# An antibody Fv against a DUF402 protein, side chain by side chain

The surface covered by this antibody Fv was a patchwork of loops and strands, with a little helix, on a DUF402 domain-containing protein from Streptomycetaceae. It offered charged side chains, exposed backbone, and the rings of prolines and tryptophans. Every structure and binding outcome here was predicted by computation, and none was measured.

Target sequence: MPSSDAPRWLRPLGPGVRTLPAGEWWDAVRVPLATGLSILEHLGPRTGAVIEDGYGGSGILYWLVPPGEAVDWHLPPAQILGPGSHVAIPPRHRTYAPGLHWRVPPTRTRHWTDPAGLHAALRATLS

Starting Fv: VH: QVQLVQSGAEVKKPGASVKVSCKASGYTFTDYVINWVRQAPRQGLEWMGMINPDIGITRYAQKFKDRVTMTRDTSTSTVYMELSSLRSEDTAVYYCARIAYEDDHIPVIAYWGQGTLVTVSS VL: DIVMTQTPLSLSVTPGQPASISCRSSESLVDLVGKNLLYWYLHKPGQPPQLLIYLASDRGSGVPDRFSGSGSGTDFTLKISRVEAEDVGVYYCMQSASSSYTFGGGTKVEIK

Backbone model:
Amino acid sequence: MPSSDAPRWLRPLGPGVRTLPAGEWWDAVRVPLATGLSILEHLGPRTGAVIEDGYGGSGILYWLVPPGEAVDWHLPPAQILGPGSHVAIPPRHRTYAPGLHWRVPPTRTRHWTDPAGLHAALRATLS
Amino acid sequence: QVQLVQSGAEVKKPGASVKVSCKASGYTFTDYVINWVRQAPRQGLEWMGMINPDIGITRYAQKFKDRVTMTRDTSTSTVYMELSSLRSEDTAVYYCARIAYEDDHIPVIAYWGQGTLVTVSS
Amino acid sequence: DIVMTQTPLSLSVTPGQPASISCRSSESLVDLVGKNLLYWYLHKPGQPPQLLIYLASDRGSGVPDRFSGSGSGTDFTLKISRVEAEDVGVYYCMQSASSSYTFGGGTKVEIK
Repeated sequence: MPSSDAPRWLRPLGPGVRTLPAGEWWDAVRVPLATGLSILEHLGPRTGAVIEDGYGGSGILYWLVPPGEAVDWHLPPAQILGPGSHVAIPPRHRTYAPGLHWRVPPTRTRHWTDPAGLHAALRATLS
Repeated sequence: QVQLVQSGAEVKKPGASVKVSCKASGYTFTDYVINWVRQAPRQGLEWMGMINPDIGITRYAQKFKDRVTMTRDTSTSTVYMELSSLRSEDTAVYYCARIAYEDDHIPVIAYWGQGTLVTVSS
Repeated sequence: DIVMTQTPLSLSVTPGQPASISCRSSESLVDLVGKNLLYWYLHKPGQPPQLLIYLASDRGSGVPDRFSGSGSGTDFTLKISRVEAEDVGVYYCMQSASSSYTFGGGTKVEIK
């Protein structure tokens, strides 16, 4: 993955994990790993960036969406992380398990997932 | 060298609007959120809101949401804060401020403009 | 909005003596990853505010080690181990734990 293709909010920083506020560049949708893998299958190549925390059946996936687009969603067990929340962001090079990493790495132009597509994938998976 | 240079002091009558500019230099303008904070005489600091200059998203403090508009012009690396329906209690120094990253990766409000005094008097 | 309450409103301190400032929030400032989203600023007359403490207890770059922060949840303290003439100003706590950031009312520190 070329490092020059990173989103602006990821580019200027060193190799460490960041704790960044939601509501400025993205909001996050947090789901249990098993549910998240089904969502990935549903979205296929349409997915934007996905953070994985952990691995196996006990982990968590985070989708990044445009700020404010998921605020009214109520789809448990999915949790919407907007303003007031902070999310642990792996460095752009950390694309491997185990631990916190990019399951689907972001690019400058492809880091958000389309809200309508993600919402539909969530409803399909959680039904 | 990060610099935020604000427009000069203004005197306004009640009911008018004011638009304060904040020109950024020494960094890539669209990479960082800009906050606006004010201080009235004999009062504390008040966060007014923020703008993401890349995507144009704004967030406003509840107190100001009906009267404040924040915009940006990426061609001039400038953000603007407009406050309408001015009252005497809006007399204050208004600051724009950019984040910096502490301890590797923790964002904090750290680079401040010089401040713009807005005086509202009849 | 989260209400931030500072005490005392002012301190008059003999140079070289300690000072302690309290900040209490109306809601917990702990985020989902365990960070206390609480900051301390010093605002000197004629200057922009300057960061002292971030995340309740971490000193900002260039901040002298006589400044320390502590606390968690809703109760936070800034301590100055030995007040110097340059420390005169108004101290503010600030929270970033909600969509609307708020400052405390300020604590004015003066030299006797």

Numbering runs sequentially along each chain, without an antibody numbering scheme. Each mutant was compared with the parent, meaning the best design up to that point.

## The heavy chain around target E24 and W25

Heavy-chain I55Y was predicted to make recognition of the target deteriorate sharply. In CDR-H2, the isoleucine had nestled against target P67 and W112. The mutant could not be placed reliably on the target, perhaps because tyrosine was too long for that space.

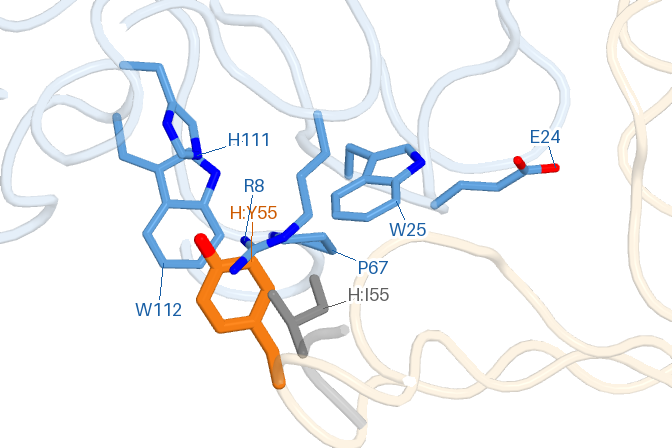
Heavy-chain I55Y near target P67 and W112, with the old side chain gray, the new one orange and target residues blue. Here and below, any dashes link polar atoms that lie close in one sampled model; a bond that most other predictions lack is treated as absent in the text.

Heavy-chain N52L+R59W yielded a far looser predicted binder. N52 had hydrogen-bonded to the backbone of target E24 and leaned on W25, while R59 had bonded to the backbone of target G23 and rested on P83. No dependable complex emerged. Hydrophobic replacements plausibly sacrificed those bonds, though the blame could not be divided between them.

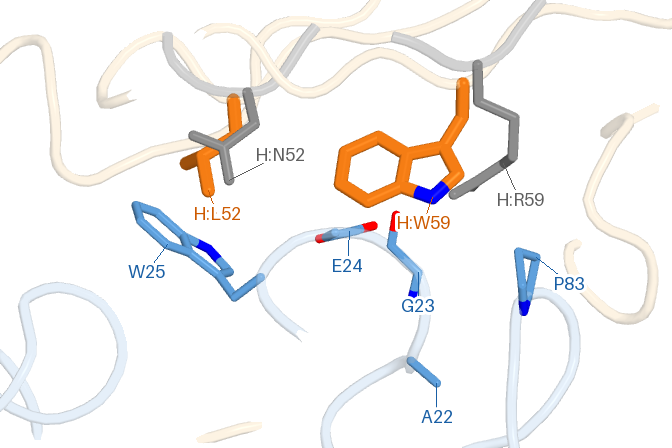
Heavy-chain N52L+R59W overlaid on the parent's pose, with target G23, E24, W25 and P83.

Once heavy-chain D54Q + light-chain S98N was introduced, the Fv became a much weaker binder in the model. D54 had formed a salt bridge with target R8 and touched W25, whereas S98 had only grazed target G84. The lost charge was the likelier culprit, but the paired mutations and an uncertain binding position left that open.

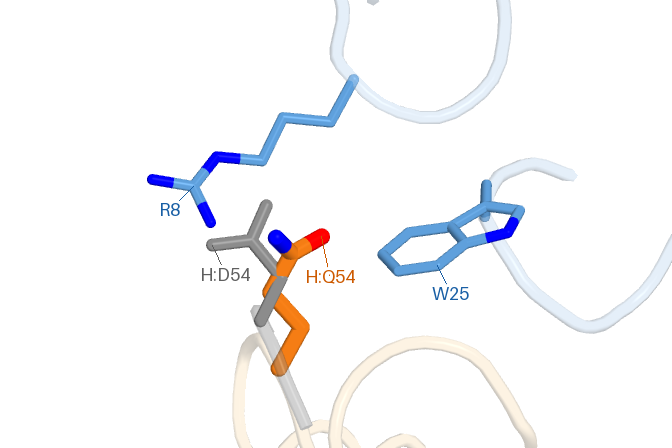
Heavy-chain D54Q beside target R8 and W25.

With heavy-chain N52Y, predicted recognition fell steeply. No trustworthy arrangement was found, but a bulky ring seemed ill suited to replace the small amide that had bonded to the backbone of target E24.

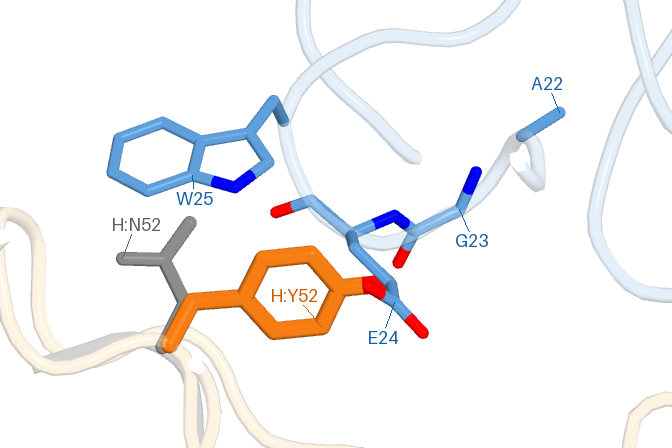
Heavy-chain N52Y overlaid on the parent's pose, with target E24 and W25.

Heavy-chain R59K, applied to the same parent, gave a far looser computed binder. Its placement was unresolved. Lysine kept the positive charge, so arginine's reach and flat, hydrogen-bonding tip probably mattered against target G23 and P83.

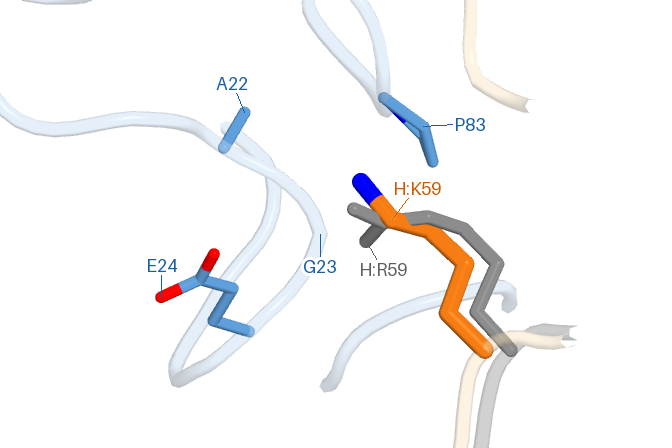
Heavy-chain R59K overlaid on the parent's pose, with target G23 and P83.

Once heavy-chain V33W was made, the Fv was expected to bind much more weakly. This CDR-H1 valine had sat against target E24. Tryptophan may have crowded that loop, although the modelled complex was too uncertain to show it.

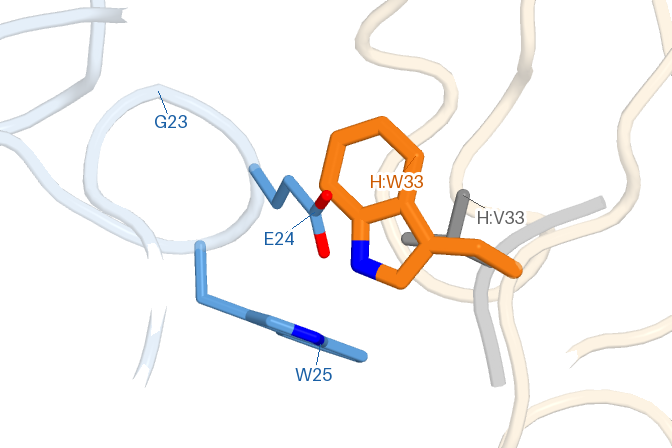
Heavy-chain V33W overlaid on the parent's pose, with target G23, E24 and W25.

Under heavy-chain N52Y + light-chain D31N, modelled recognition deteriorated severely, with no credible binding position. Light-chain D31 had only brushed target T19 and H86. Changing it did not rescue N52Y, and the starting Fv remained the parent.

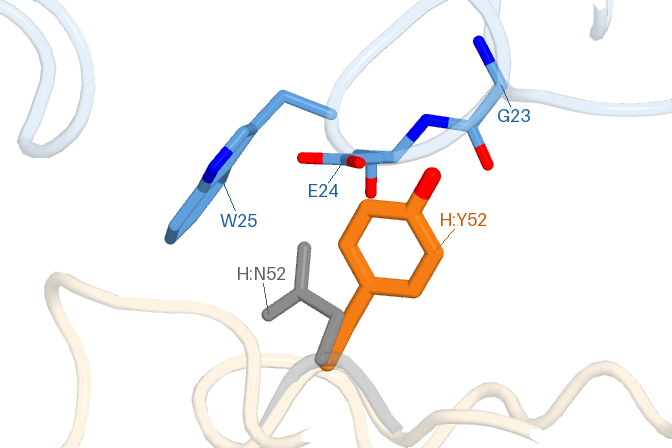
Heavy-chain N52Y superimposed on the parent's pose, near target G23, E24 and W25.

## Beside target R8 and P67

Heavy-chain T30V yielded a tighter predicted binder and became the parent. Threonine had both touched and hydrogen-bonded to target R8, and the similarly shaped, nonpolar valine kept only the packing. Elsewhere, heavy-chain D104 took over a salt bridge to target R11 from heavy-chain D31, heavy-chain Y101 met target R18, and heavy-chain R59 lost its bond to target G23. These exchanges did not clearly explain the gain.

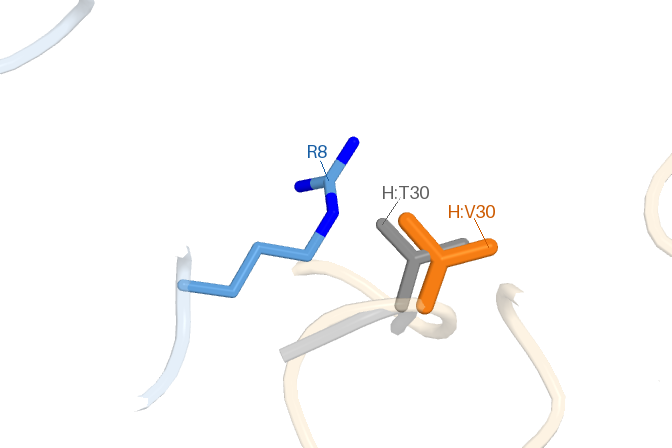
Heavy-chain T30V beside target R8.

Once heavy-chain I57Y was introduced, computed binding was neither tighter nor weaker, and the parent stood. Tyrosine lay against target P67 as isoleucine had. Heavy-chain R59 regained its backbone bond, while heavy-chain Y101 and D104 let go of target R18 and R11.

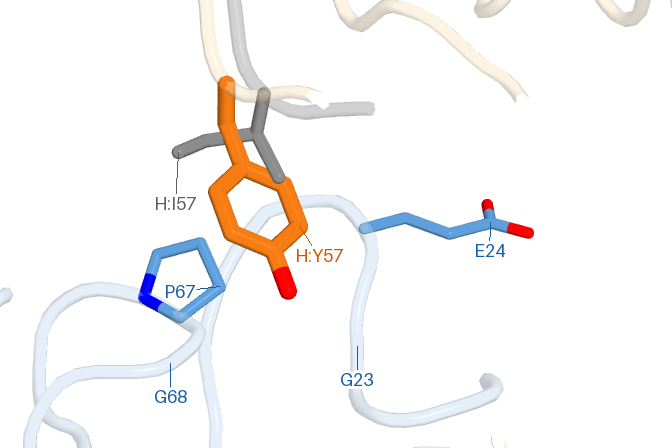
Heavy-chain I57Y beside target P67 and G68.

## CDR-H3 along the target strand from R18 to P21

With heavy-chain H105G, predicted recognition continued essentially unaltered, and the mutation was not kept. The histidine's backbone had hydrogen-bonded to that of target T19. Glycine merely skimmed the strand, but heavy-chain D104 supplied a backbone bond to T19 instead, possibly compensating. The heavy-chain Y101 and D104 contacts with target R18 and R11 again disappeared.

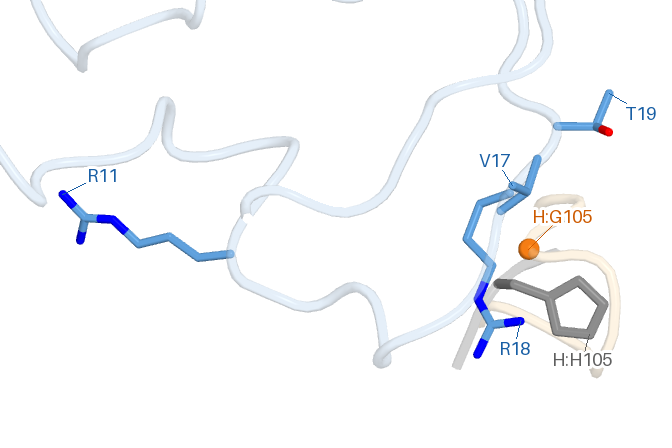
Heavy-chain H105G near target V17, R18 and T19.

Heavy-chain P107N produced a looser binder in the model and was dropped. Proline had fitted against target L20 and P21, while asparagine reached only P21, suggesting that a polar amide suited this greasy patch less well. Heavy-chain R59 gained a salt bridge to target E24, and the same Y101 and D104 contacts were lost.

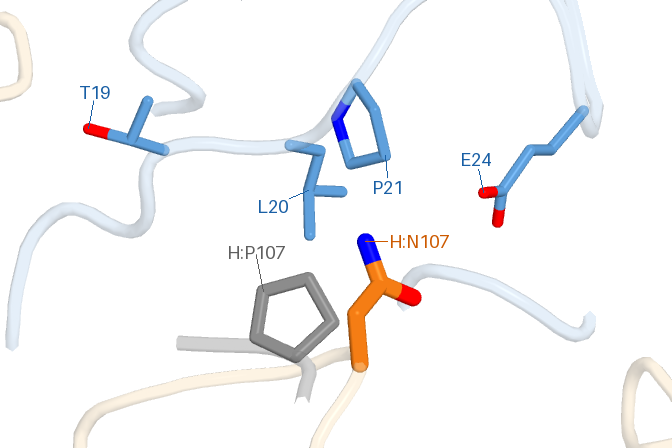
Heavy-chain P107N beside target L20 and P21.

## The aspartate facing target R8 and W25

Once heavy-chain D54Q was introduced alone, the Fv became a far weaker predicted binder. Glutamine still touched target W25 but lost both the packing and the salt bridge with R8. Heavy-chain V30 also parted from R8, as did heavy-chain D104 from target R11. The negative charge appeared to hold R8 in place, and the parent kept its aspartate.

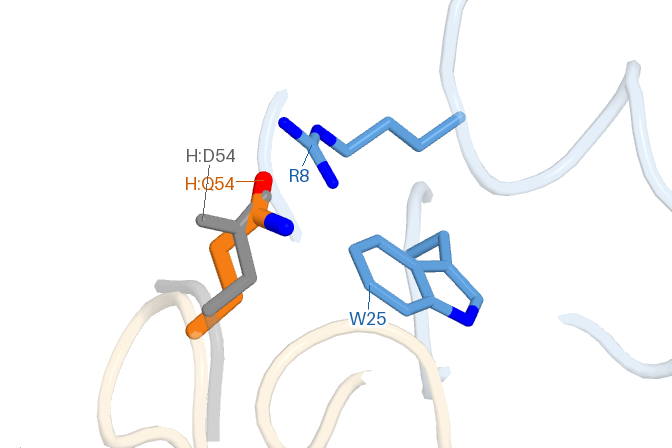
Heavy-chain D54Q with target R8 and W25.

## The light chain around target P83 and H86

With light-chain K35L+S99A, recognition was predicted to improve, and both mutations were carried forward. Lysine had made no lasting contact, whereas leucine reached target T19. Alanine rested on target P83 as serine had, and heavy-chain D104 lost its hold on target R11. A less polar surface may have helped, but neither mutation was tested alone.

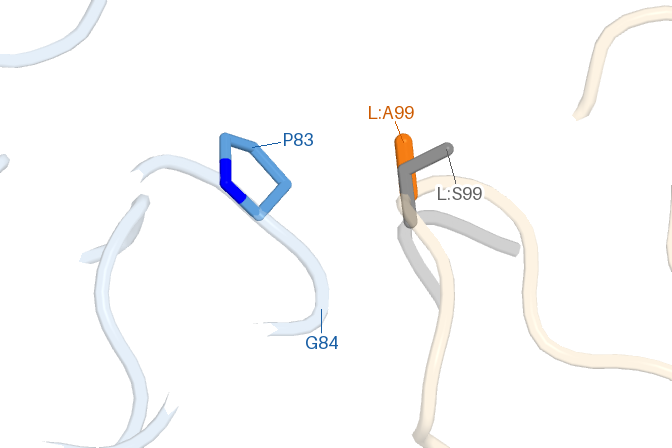
Light-chain S99A beside target P83 and G84.

Light-chain L32N, applied next, yielded a tighter modelled binder and a new parent. Leucine had touched target L81. Asparagine instead settled against target S85 and hydrogen-bonded to the backbone of H86, a directional contact that plausibly outweighed the lost hydrophobic one. Packing shifted elsewhere too: heavy-chain I55 gained target W25 and P67, and heavy-chain H105 gained L20, while heavy-chain D54 eased away from target R8 and light-chain L35 left T19.

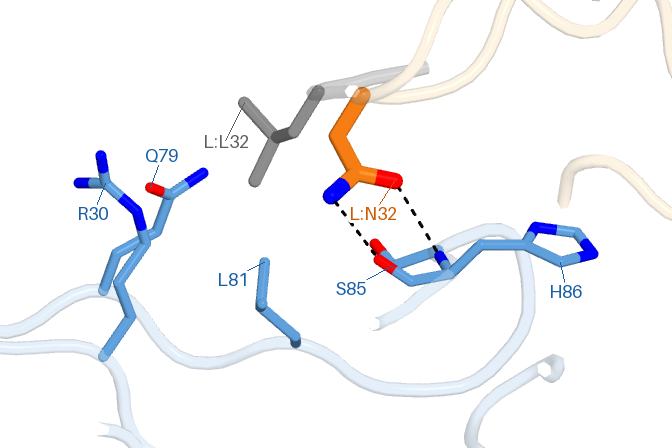
Light-chain L32N near target L81, S85 and H86.

## CDR-H1 and CDR-H2 at target R8 and P67

Once heavy-chain D31V was made, computed binding became much weaker, so the parent stayed. Aspartate had lain against target R8 and formed a salt bridge with it. Valine only grazed target W25, and heavy-chain I55 slipped off P67. As at position 54, R8 seemed to need an acidic partner.

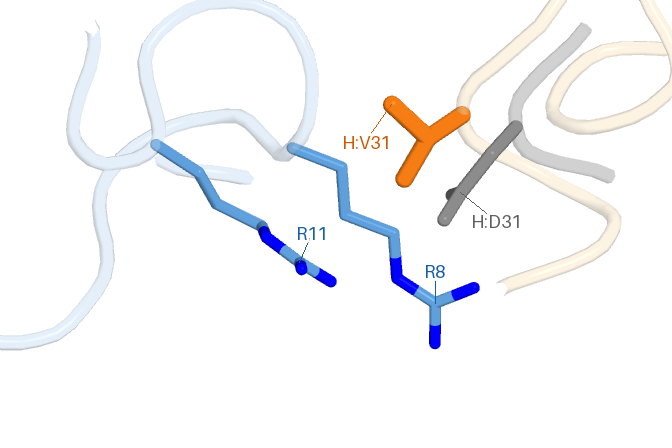
Heavy-chain D31V near target R8 and R11.

When heavy-chain I57Y was made on this parent, predicted recognition improved, and the mutation was kept. Tyrosine again replaced isoleucine against target P67. Heavy-chain D54 recovered its packing with target R8, while heavy-chain I55 and P107 lost touch with target W25 and E24, respectively. Aromatic rings often pair well with proline, but this mutation had been neutral earlier. Its benefit apparently depended on the intervening light-chain changes, in a way the contacts did not explain.

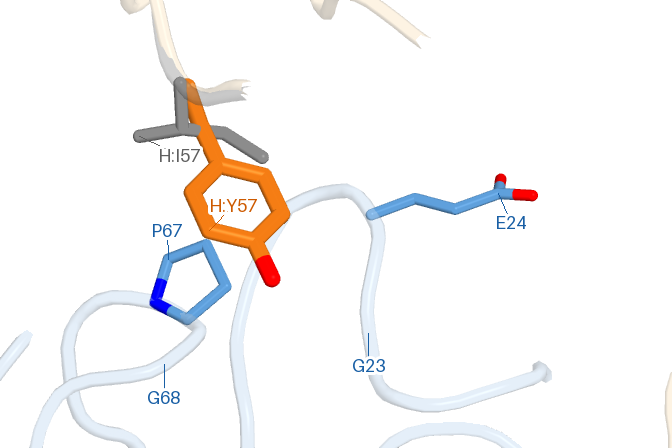
Heavy-chain I57Y with target G23, E24, P67 and G68.

## The whole interface

The best design combined heavy-chain T30V+I57Y with light-chain L32N+K35L+S99A. It was predicted to bind far better than the starting Fv, with a confidently modelled interface.

Its sequence: VH: QVQLVQSGAEVKKPGASVKVSCKASGYTFVDYVINWVRQAPRQGLEWMGMINPDIGYTRYAQKFKDRVTMTRDTSTSTVYMELSSLRSEDTAVYYCARIAYEDDHIPVIAYWGQGTLVTVSS VL: DIVMTQTPLSLSVTPGQPASISCRSSESLVDNVGLNLLYWYLHKPGQPPQLLIYLASDRGSGVPDRFSGSGSGTDFTLKISRVEAEDVGVYYCMQSASASYTFGGGTKVEIK

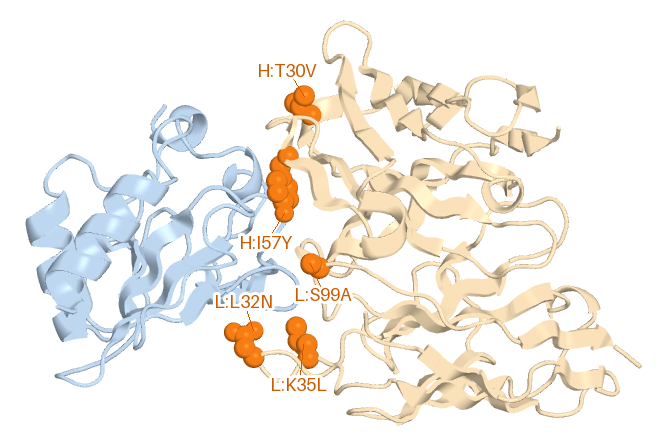
The whole final complex, with the target pale blue, the binder pale orange and side chains that differ from the start as orange spheres.

The predictions favored aspartates at heavy-chain 31 and 54 to pair with target R8, and valine alongside at 30. Against the target loop from G23 to W25, they favored heavy-chain N52 and R59 for backbone hydrogen bonds, and a compact valine at 33. The target's nonpolar patches suited heavy-chain I55 at P67 and W112, heavy-chain P107 at P21 and, given the altered light chain, heavy-chain Y57 at P67. In the light chain, the preference was for asparagine at 32, bonding to the backbone of target H86, with L35 and A99 as a pair.

Heavy-chain 105 tolerated losing its side chain. The heavy-chain changes to avoid, by these predictions, were neutralizing 31 or 54, placing large aromatics at 33, 52 or 55, putting a polar amide at 107, and treating lysine as a substitute for R59.